# Nanobody replacements against a DUF2493 domain-containing protein

The target is a DUF2493 domain-containing protein from Pseudomonadota.

Target sequence: MQRRDDAPAPIAPLLPTEAQQRAARLAGGHVVIVTGGRDYQDRERVFAALDKAHARKRITLLVHGCCLDKKTGEMIGADRWAHEWAEARGVKPEPHPANWELWGKSAGPMRNSQMARAGAHGCIAFPGGSGTANMIRNAEHHNIPVWRPFG

Starting nanobody, numbered sequentially along the chain: QVQLQESGGGLVQPGGSLRLSCAASGFISSNYIMGWFRQAPGKEREFVAASESTGSIINYADSVKGRFTISTDNAKNTVYLQMNSLNSGDTAVYYCAAEQTIPLPRGGVIQILYWGQGTQVTVSS

Structure prediction before any mutation:
């Protein structure tokens, strides 16, 4: 998909396809998605799993769903711990907040689809509920390997 | 500059059908959500339906489920709302909305929300 020729008219450059955008992102490093329950509280297990993955192949971009507590607006659950891990290890985090107020109950699944479509080399899934299961299905649909270190 | 253009509104009898269209121009990302909202006089704007750009994930408000169908034409950056079995409760101005998610070169995303001007749907006997 590299055909950049002089189209008849208009001569505007071809925009990169979604596949080309995904390929460029993946060529730029090692991109890992983290998912897990909003009530997942075991920070040490998140850090241990990510350290193990990072040691095996250095993670350059850590992607997560940016799950927020409704009352405080603070990041919570596995997403919070993954984000903190990224900061602690000098890995760039990429939070993807869902717009629940606007899109309603499908905002999470839509955000998860967008995350997988953007491309990743792997997905690390911590215990969670239906949102976590949805992210795993999206990752598998896009041929992103999923590792469940704790089932 | 992104613009959303709705069309297809009008007057229809109870039990009738209408098809709304919303064409987007100026999108700089193929990773978007588009959807429909409606606002009846004296009421707050409410969600109707939404689809992510591939059409694989769709959400409907309970009040329209089974009667309305959202679909997309990605080649035209257009979303459609087929409205069947219309009743007086469906009378409202219908607005198209779109949210683009734009990944930054070094990671991170920007999410930008756009609204159309609205199209009137009136269900009247």
């Amino acid at each position: 998909m590299q055909r950049r020729d002089d189209a008849p008219a208009p001569i505007a450059p071809l925009l990169p396809t979604e596949a080309q955008q995904r390929a460029a992102r993946l060529a730029g490093g090692h991109v890992v998605i983290v998912t897990g329950g909003r009530d997942y509280q075991d920070r040490e297990r998140v850090f241990a799993a990510l350290d193990k993955a990072h040691a095996r192949k250095r993670i350059t971009l850590l992607v997560h769903g940016c799950c927020l507590d409704k009352k405080t607006g603070e990041m919570i659950g596995a997403d919070r711990w993954a984000h903190e891990w990224a900061e602690a290890r000098g890995v760039k985090p990429e939070p993807h907040p869902a717009n629940w107020e606007l899109w309603g109950k499908s905002a999470g699944p839509m955000r998860n689809s967008q995350m997988a479509r953007a491309g990743a080399h792997g997905c690390i899934a911590f215990p969670g509920g239906s949102g976590t299961a949805n992210m795993i299905r999206n990752a598998e649909h896009h041929n992103i390997p999923v590792w469940r270190p704790f089932g | 500059q992104v613009q959303l253009q709705e069309s297809g509104g009008g007057l229809v009898q109870p039990g009738g059908s209408l098809r709304l269209s919303c064409a987007a121009s100026g999108f700089i990302s193929s990773n978007y959500i588009m959807g429909w909202f409606r606002q009846a006089p004296g009421k707050e704007r409410e969600f109707v339906a939404a689809s992510e750009s591939t059409g694989s994930i769709i959400n409907y408000a309970d009040s329209v489920k089974g009667r309305f169908t959202i679909s997309t034409d990605n080649a035209k950056n257009t979303v459609y709302l087929q409205m069947n079995s219309l009743n007086s409760g469906d009378t409202a101005v219908y607005y198209c909305a779109a949210e683009q998610t734009i990944p930054l070169p070094r990671g991170g995303v920007i999410q930008i929300l756009y609204w159309g001007q609205g199209t009137q749907v009136t269900v009247s006997s």

All structures and binding outcomes described here are computed; none has been measured.

## Step 1: I58T, P103L, G107E

Three replacements go into the starting design together. I58, in CDR2, only grazes the target's S106. P103, in CDR3, has no lasting contact, and G107, also in CDR3, lightly touches the target's L61, K92 and E94.

Predicted binding is stronger, so this triple variant becomes the best design so far. T58 now makes a hydrogen bond to S106 through its backbone, while L103 brushes R25, H96 and A118. E107 reaches nothing steadily. Elsewhere, the binder's N59 packs against K105 and the backbone of P105 bonds to K92, though the backbone bond from G108 to E94 is lost, as is I33's packing on Q114. Threonine probably suits the polar edge near S106 better than isoleucine does, but the three replacements cannot be credited separately.

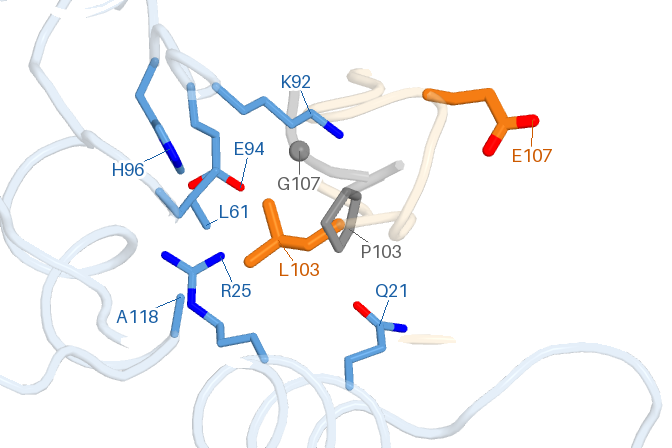
Close-up of P103L and G107E, with the old side chains in gray, the new ones in orange and target residues, including K92, E94 and H96, in blue. Dashes in these pictures mark polar contacts in a single prediction; the text goes by what most predictions agree on, which may be fewer bonds.

## Step 2: A50F

A50 sits in CDR2 and rests its small side chain against the target's W103. Here phenylalanine takes its place.

The variant is far less likely to bind, by the model, and the best design so far stays as it was. This happens even though F50 touches more of the target than alanine did: W103, S106 and M110. The backbone bond from T58 to S106 disappears. A likely reason is size: the large ring seems to need more room than this spot offers, so the extra contact comes at the expense of the fit around it.

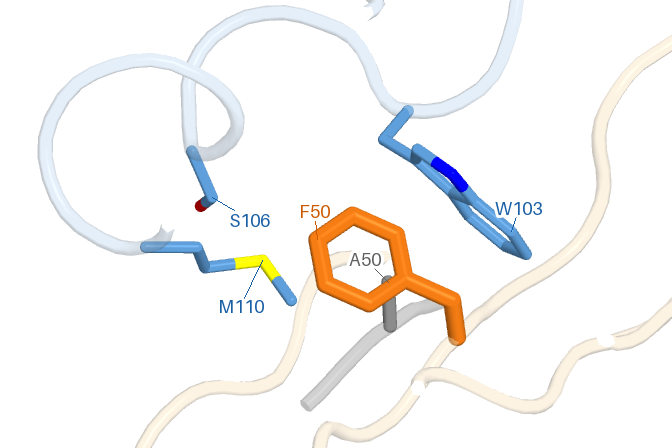
Close-up of A50F beside the target's W103, S106 and M110.

## Step 3: T101A

T101 is a CDR3 residue that lightly touches the target's Q114. Alanine removes its hydroxyl group and leaves a smaller side chain.

Predicted binding is weaker, and the replacement is not kept. A101 still touches Q114 lightly. Around it, the hydrogen bonds rearrange: S30 gains one to R117, and N31 exchanges its side-chain bond with the side chain of Q114 for two others, one from its own backbone and one to the backbone of Q114. On paper that is no loss, so the contacts do not explain the result.

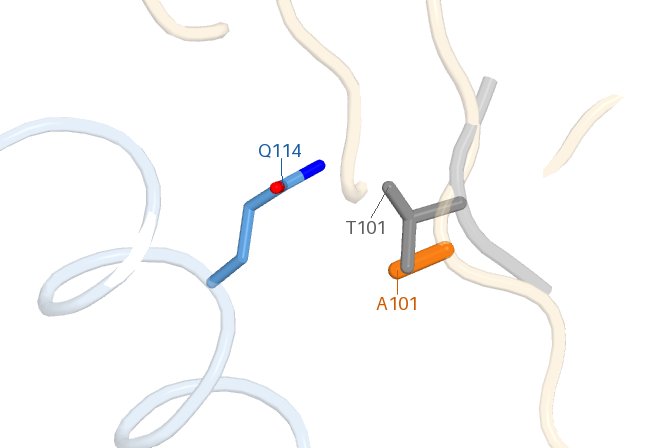
Close-up of T101A near the target's Q114.

## Step 4: I28V, T54G, E99D

This step combines three replacements. I28, in CDR1, lightly touches the target's L15 and Q21. T54, in CDR2, packs against R117. E99, in CDR3, hydrogen-bonds to the target's N99 and W103 and also lies against W103.

The combination is predicted to bind far more weakly, and the best design so far is unchanged. V28 packs on L15, but G54 has no steady contact. D99 keeps its bond and packing with W103 and adds a backbone bond to Q114, yet loses N99. The backbone bonds from T58 to S106 and from P105 to K92 also go. Aspartate is shorter than glutamate, which may be why N99 is out of reach, and glycine has no side chain to lay on R117. Which change costs most remains unresolved.

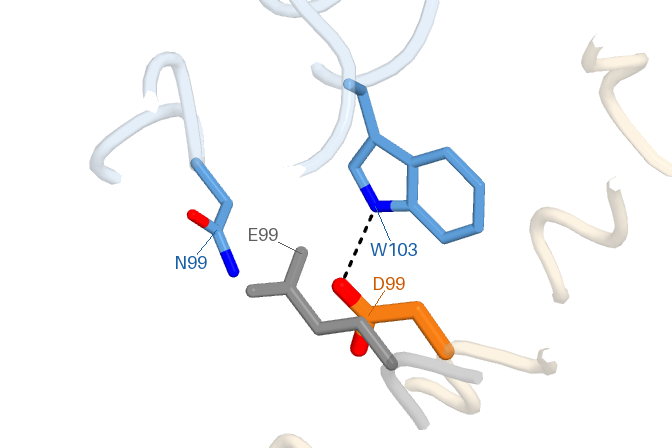
Close-up of E99D beside the target's N99 and W103.

## Step 5: S30R, Y32P, L103P

Two CDR1 residues and one in CDR3 change at once. S30 hydrogen-bonds to the target's E18, Y32 lightly touches Q114, and L103 brushes R25, H96 and A118.

By the model, the new version is less likely to bind than the best design so far, which is retained. R30 packs on E18 without the hydrogen bond that serine made. P32 still grazes Q114, and P103 now grazes E94 instead of its earlier neighbors. I33 gains packing on Q114, but N59 loses K105 and the backbone bond from R106 to K92 is gone. Opposite charge at E18 is evidently not enough to rescue the set; proline's rigidity may disturb the loops, though no single replacement can be blamed.

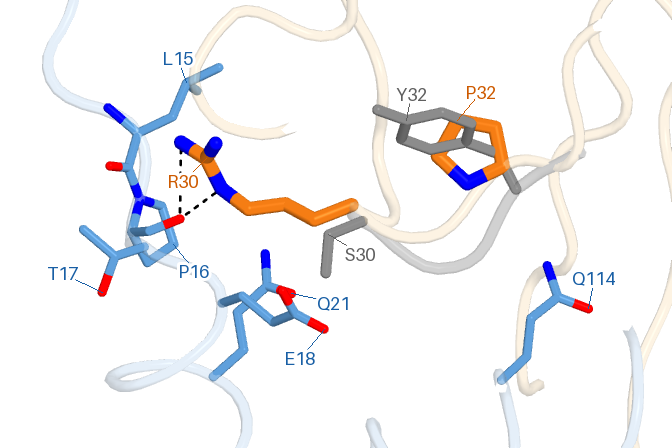
Close-up of S30R and Y32P, with the old binder laid onto the new pose, near target residues including E18, Q21 and Q114.

## Step 6: E99S

E99 is changed again, this time alone. In the best design so far it hydrogen-bonds to the target's N99 and W103 and packs on W103. Serine is shorter and carries no charge.

Predicted binding falls sharply, so glutamate stays. S99 still packs on W103 but makes neither hydrogen bond. New bonds appear in CDR1, from S30 to E18 and R117 and from N31 to the backbone of Q114, and they do not make up the difference. Since nothing else was replaced, the loss belongs to this position: serine is probably too short to do glutamate's work.

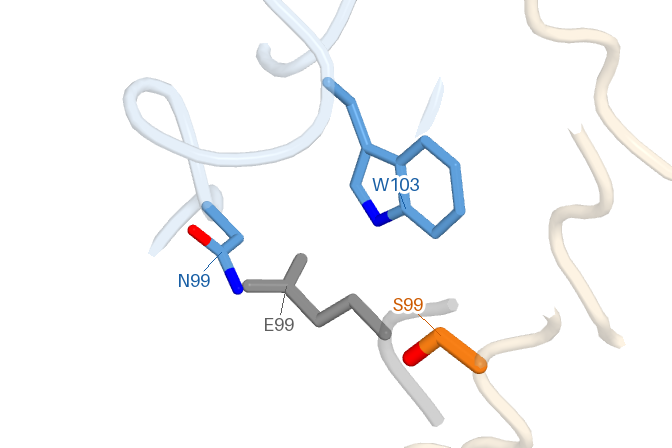
Close-up of E99S beside the target's N99 and W103.

## Step 7: G35E

G35, at the end of CDR1, lightly touches the target's W103. The replacement puts a long, negatively charged side chain where there was none.

The result is a variant far less likely to bind, by the model, and the best design so far carries on unchanged. The prediction does not settle on a trustworthy arrangement of the two proteins, so E35 has no contacts worth reading. The probable cause is a bulky charge forced into a tight place beside an aromatic ring.

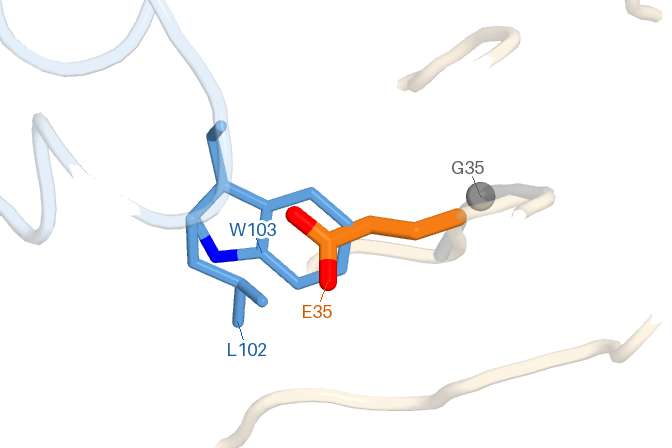
Close-up of G35E, with the variant laid onto the earlier design's pose, near the target's L102 and W103.

## Step 8: N31L

N31, in CDR1, both hydrogen-bonds to and packs on the target's Q114. Leucine gives up the polar group in exchange for a greasy side chain.

Predicted binding is stronger, and N31L is carried forward in the new best design so far. L31 packs on Q114 and also on R117. T101 picks up a hydrogen bond to Q114, while N59 loses its packing on K105. The likely gain is leucine's hydrophobic contact with the carbon-rich parts of these two long side chains, which seems to outweigh the asparagine's lost bond.

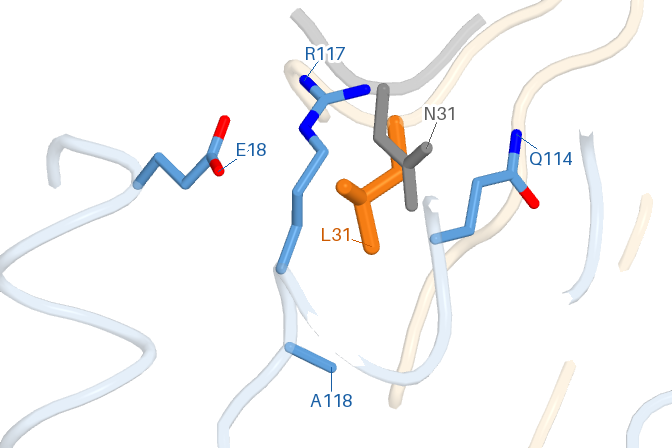
Close-up of N31L near the target's E18, Q114, R117 and A118.

## Step 9: F27L

F27 lies at the start of CDR1 and only grazes the target's L15. Leucine is also hydrophobic, but smaller and without a ring.

The model sees practically no difference, and the best design so far keeps its phenylalanine. L27 makes no steady contact with the target. So little rested on this residue that losing its light touch appears to matter hardly at all.

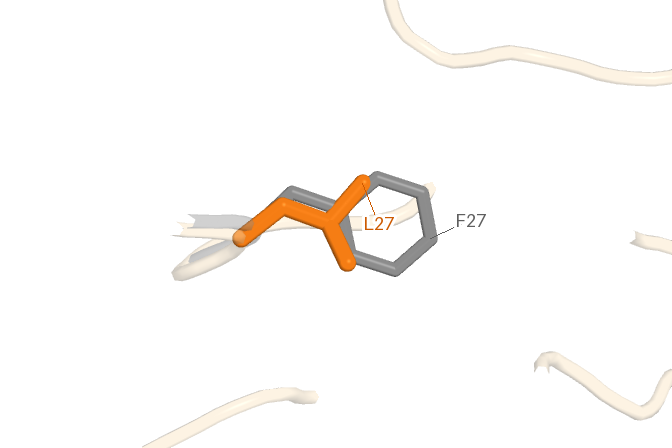
Close-up of F27L, where no target residue is close enough to be drawn.

## Step 10: E52V, G108Y, V109F

E52, in CDR2, forms a salt bridge with the target's R117 and packs on M110. In CDR3, G108 lightly touches K92 and V109 packs on E94 and H96. All three are replaced, each by a more hydrophobic residue.

This version is predicted to bind far more weakly, leaving the best design so far in place. V52 keeps M110 but not the salt bridge, as valine has no charge to offer R117. Y108 finds no steady contact. F109 covers E94, P95 and H96, more than valine did, yet nearby Q111 loses its hydrogen bond to the backbone of P97. The missing charge is a plausible cause, but the CDR3 changes may share the blame.

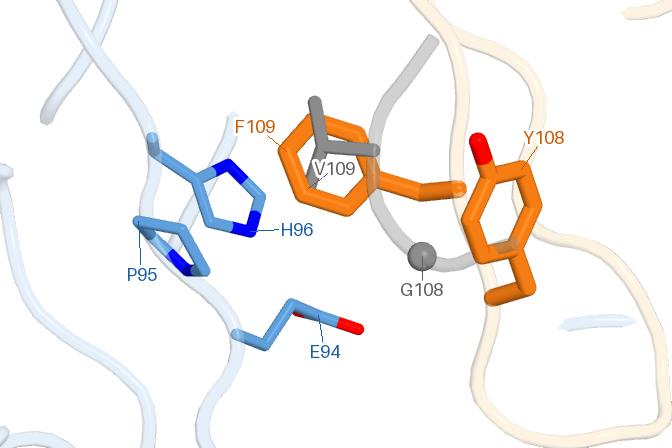
Close-up of G108Y and V109F near the target's E94, P95 and H96.

## Step 11: I112T

I112 is in CDR3 but has no steady contact with the target. Threonine is similar in shape and more polar.

Predicted binding stays about the same, and the replacement is not taken up. T112 makes no steady contact either, which fits a position that seems to play little direct part in the interface.

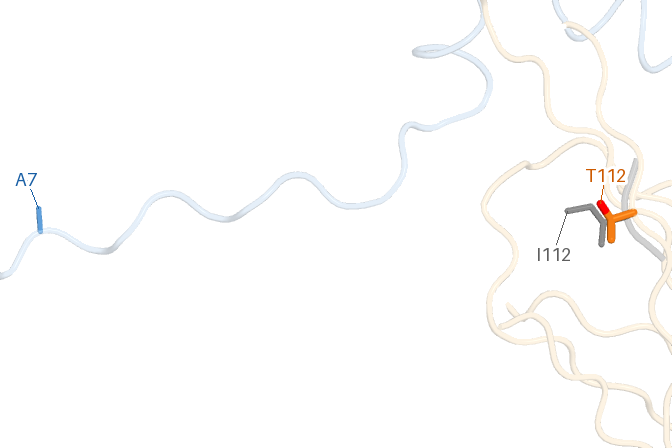
Close-up of I112T, with the target's A7 drawn.

## Step 12: I57F, T58V, E99Q

In CDR2, I57 packs on the target's P109 and M110, and T58 bonds to S106 through its backbone. E99, in CDR3, bonds to N99 and W103 and packs on W103. The three are replaced together.

The trio is less likely to bind, by the model, so the best design so far is kept. F57 adds S106 to its two earlier partners, and Q99 retains every contact glutamate had, without the charge. V58 makes no steady contact. The vanished bond to S106 is the only listed loss and may contribute, but the larger ring and the missing charge cannot be ruled out.

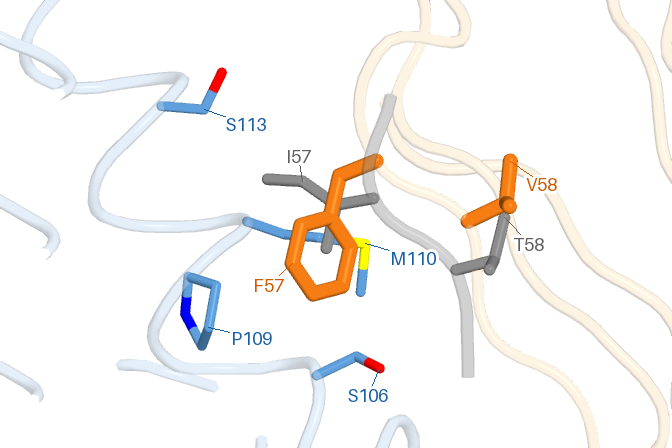
Close-up of I57F and T58V near the target's S106, P109, M110 and S113.

## Step 13: L31W, Y32N, Q111A

L31 packs on the target's Q114 and R117, and its CDR1 neighbor Y32 lightly touches Q114. Q111, in CDR3, hydrogen-bonds to the backbone of P97 and packs on the same residue. Each receives a replacement.

Predicted binding is much weaker, and none of the three is retained. W31 merely grazes R117, N32 still grazes Q114, and A111 touches nothing steadily. I102 gains packing on L15 and the backbone of L103 bonds to Q21, but S30 loses its bonds to E18 and R117, and E99 loses the one to N99. Alanine cannot replace glutamine's hydrogen bond, and tryptophan may simply be too large for leucine's place; their shares cannot be separated.

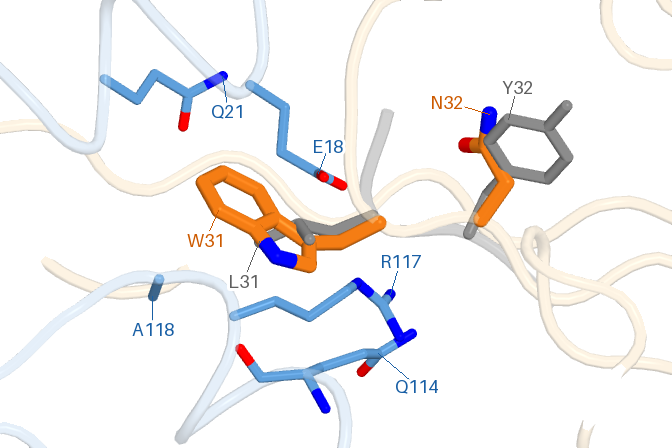
Close-up of L31W and Y32N near target residues including E18, Q114 and R117.

## Step 14: L31N, T54S, V109I

Here asparagine returns at position 31, where L31 packs on the target's Q114 and R117. T54, in CDR2, packs on R117 and becomes serine. V109, in CDR3, packs on E94 and H96 and becomes isoleucine.

The model rates this combination far less likely to bind, and the best design so far stands. N31 regains its hydrogen bond to Q114 but not the packing on R117. S54 only grazes R117, and I109 keeps H96 while losing E94. Less hydrophobic cover over R117 is a reasonable explanation, since both leucine and threonine give way to residues that offer less of it, though the isoleucine may also matter.

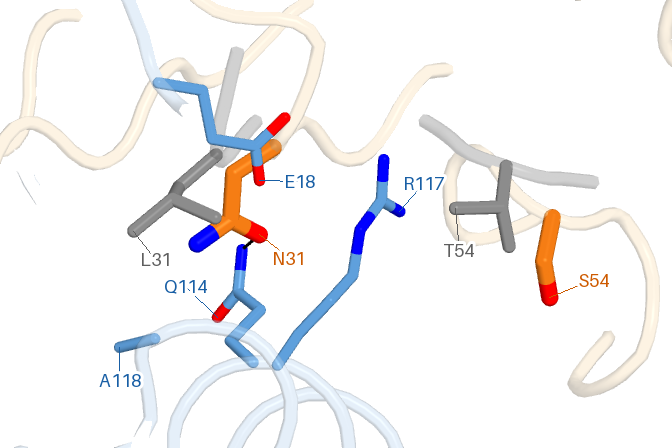
Close-up of L31N and T54S near the target's E18, Q114, R117 and A118.

## Step 15: L31V, Y32H, E99D

The same L31 is now replaced by valine, Y32, which grazes the target's Q114, by histidine, and E99, which bonds to N99 and W103 and packs on W103, by aspartate.

Predicted binding is weaker, and the best design so far is not displaced. The binder shifts on the target. V31 has no steady contact, whereas H32 packs on Q114. D99 forms a salt bridge with R3 and keeps W103, but loses N99. S30 gives up its bonds to E18 and R117. Valine and aspartate are both shorter than what they replace, which may explain the lost contacts, but the shift makes any single cause uncertain.

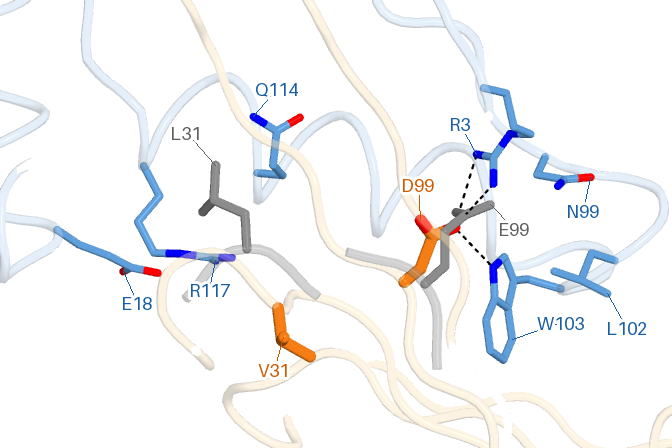
Close-up of L31V and E99D near target residues including R3, N99, W103 and R117.

## The overall best design

The overall best is the design from step 8, which carries N31L, I58T, P103L and G107E. Its predicted binding is far stronger than that of the starting nanobody.

Best design: QVQLQESGGGLVQPGGSLRLSCAASGFISSLYIMGWFRQAPGKEREFVAASESTGSITNYADSVKGRFTISTDNAKNTVYLQMNSLNSGDTAVYYCAAEQTILLPREGVIQILYWGQGTQVTVSS

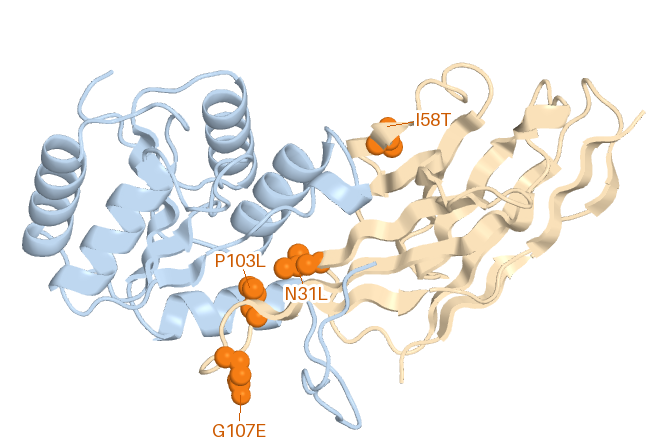
The whole final complex, with the target in pale blue, the binder in pale orange and the side chains that differ from the start as orange spheres.

## What this target wants from a binder

The predictions favor a binder that surrounds the target's W103 without crowding it. Position 99 wants glutamate: serine alone is costly, and the sets containing aspartate or glutamine also fare worse. Positions 35 and 50 want very small residues, since a large side chain at either is predicted to be severely harmful.

Around the target's R117 and Q114, position 31 favors leucine over asparagine, and the sets with valine or tryptophan there do poorly. An acid at 52 suits R117, and threonine at 54 adds packing, although both were tested only in combinations. Threonine at 101 is worth keeping, for reasons the contacts leave open.

Toward the edges, threonine at 58 accompanies a backbone bond to S106, valine at 109 sits against E94 and H96, and glutamine at 111 holds the backbone of P97. These three preferences also rest on mixed sets. Positions 27 and 112 appear tolerant of the changes tried. What to avoid, above all, is bulk beside W103 and the loss of polar or charged groups that already have a partner; added contact alone does not promise stronger predicted binding.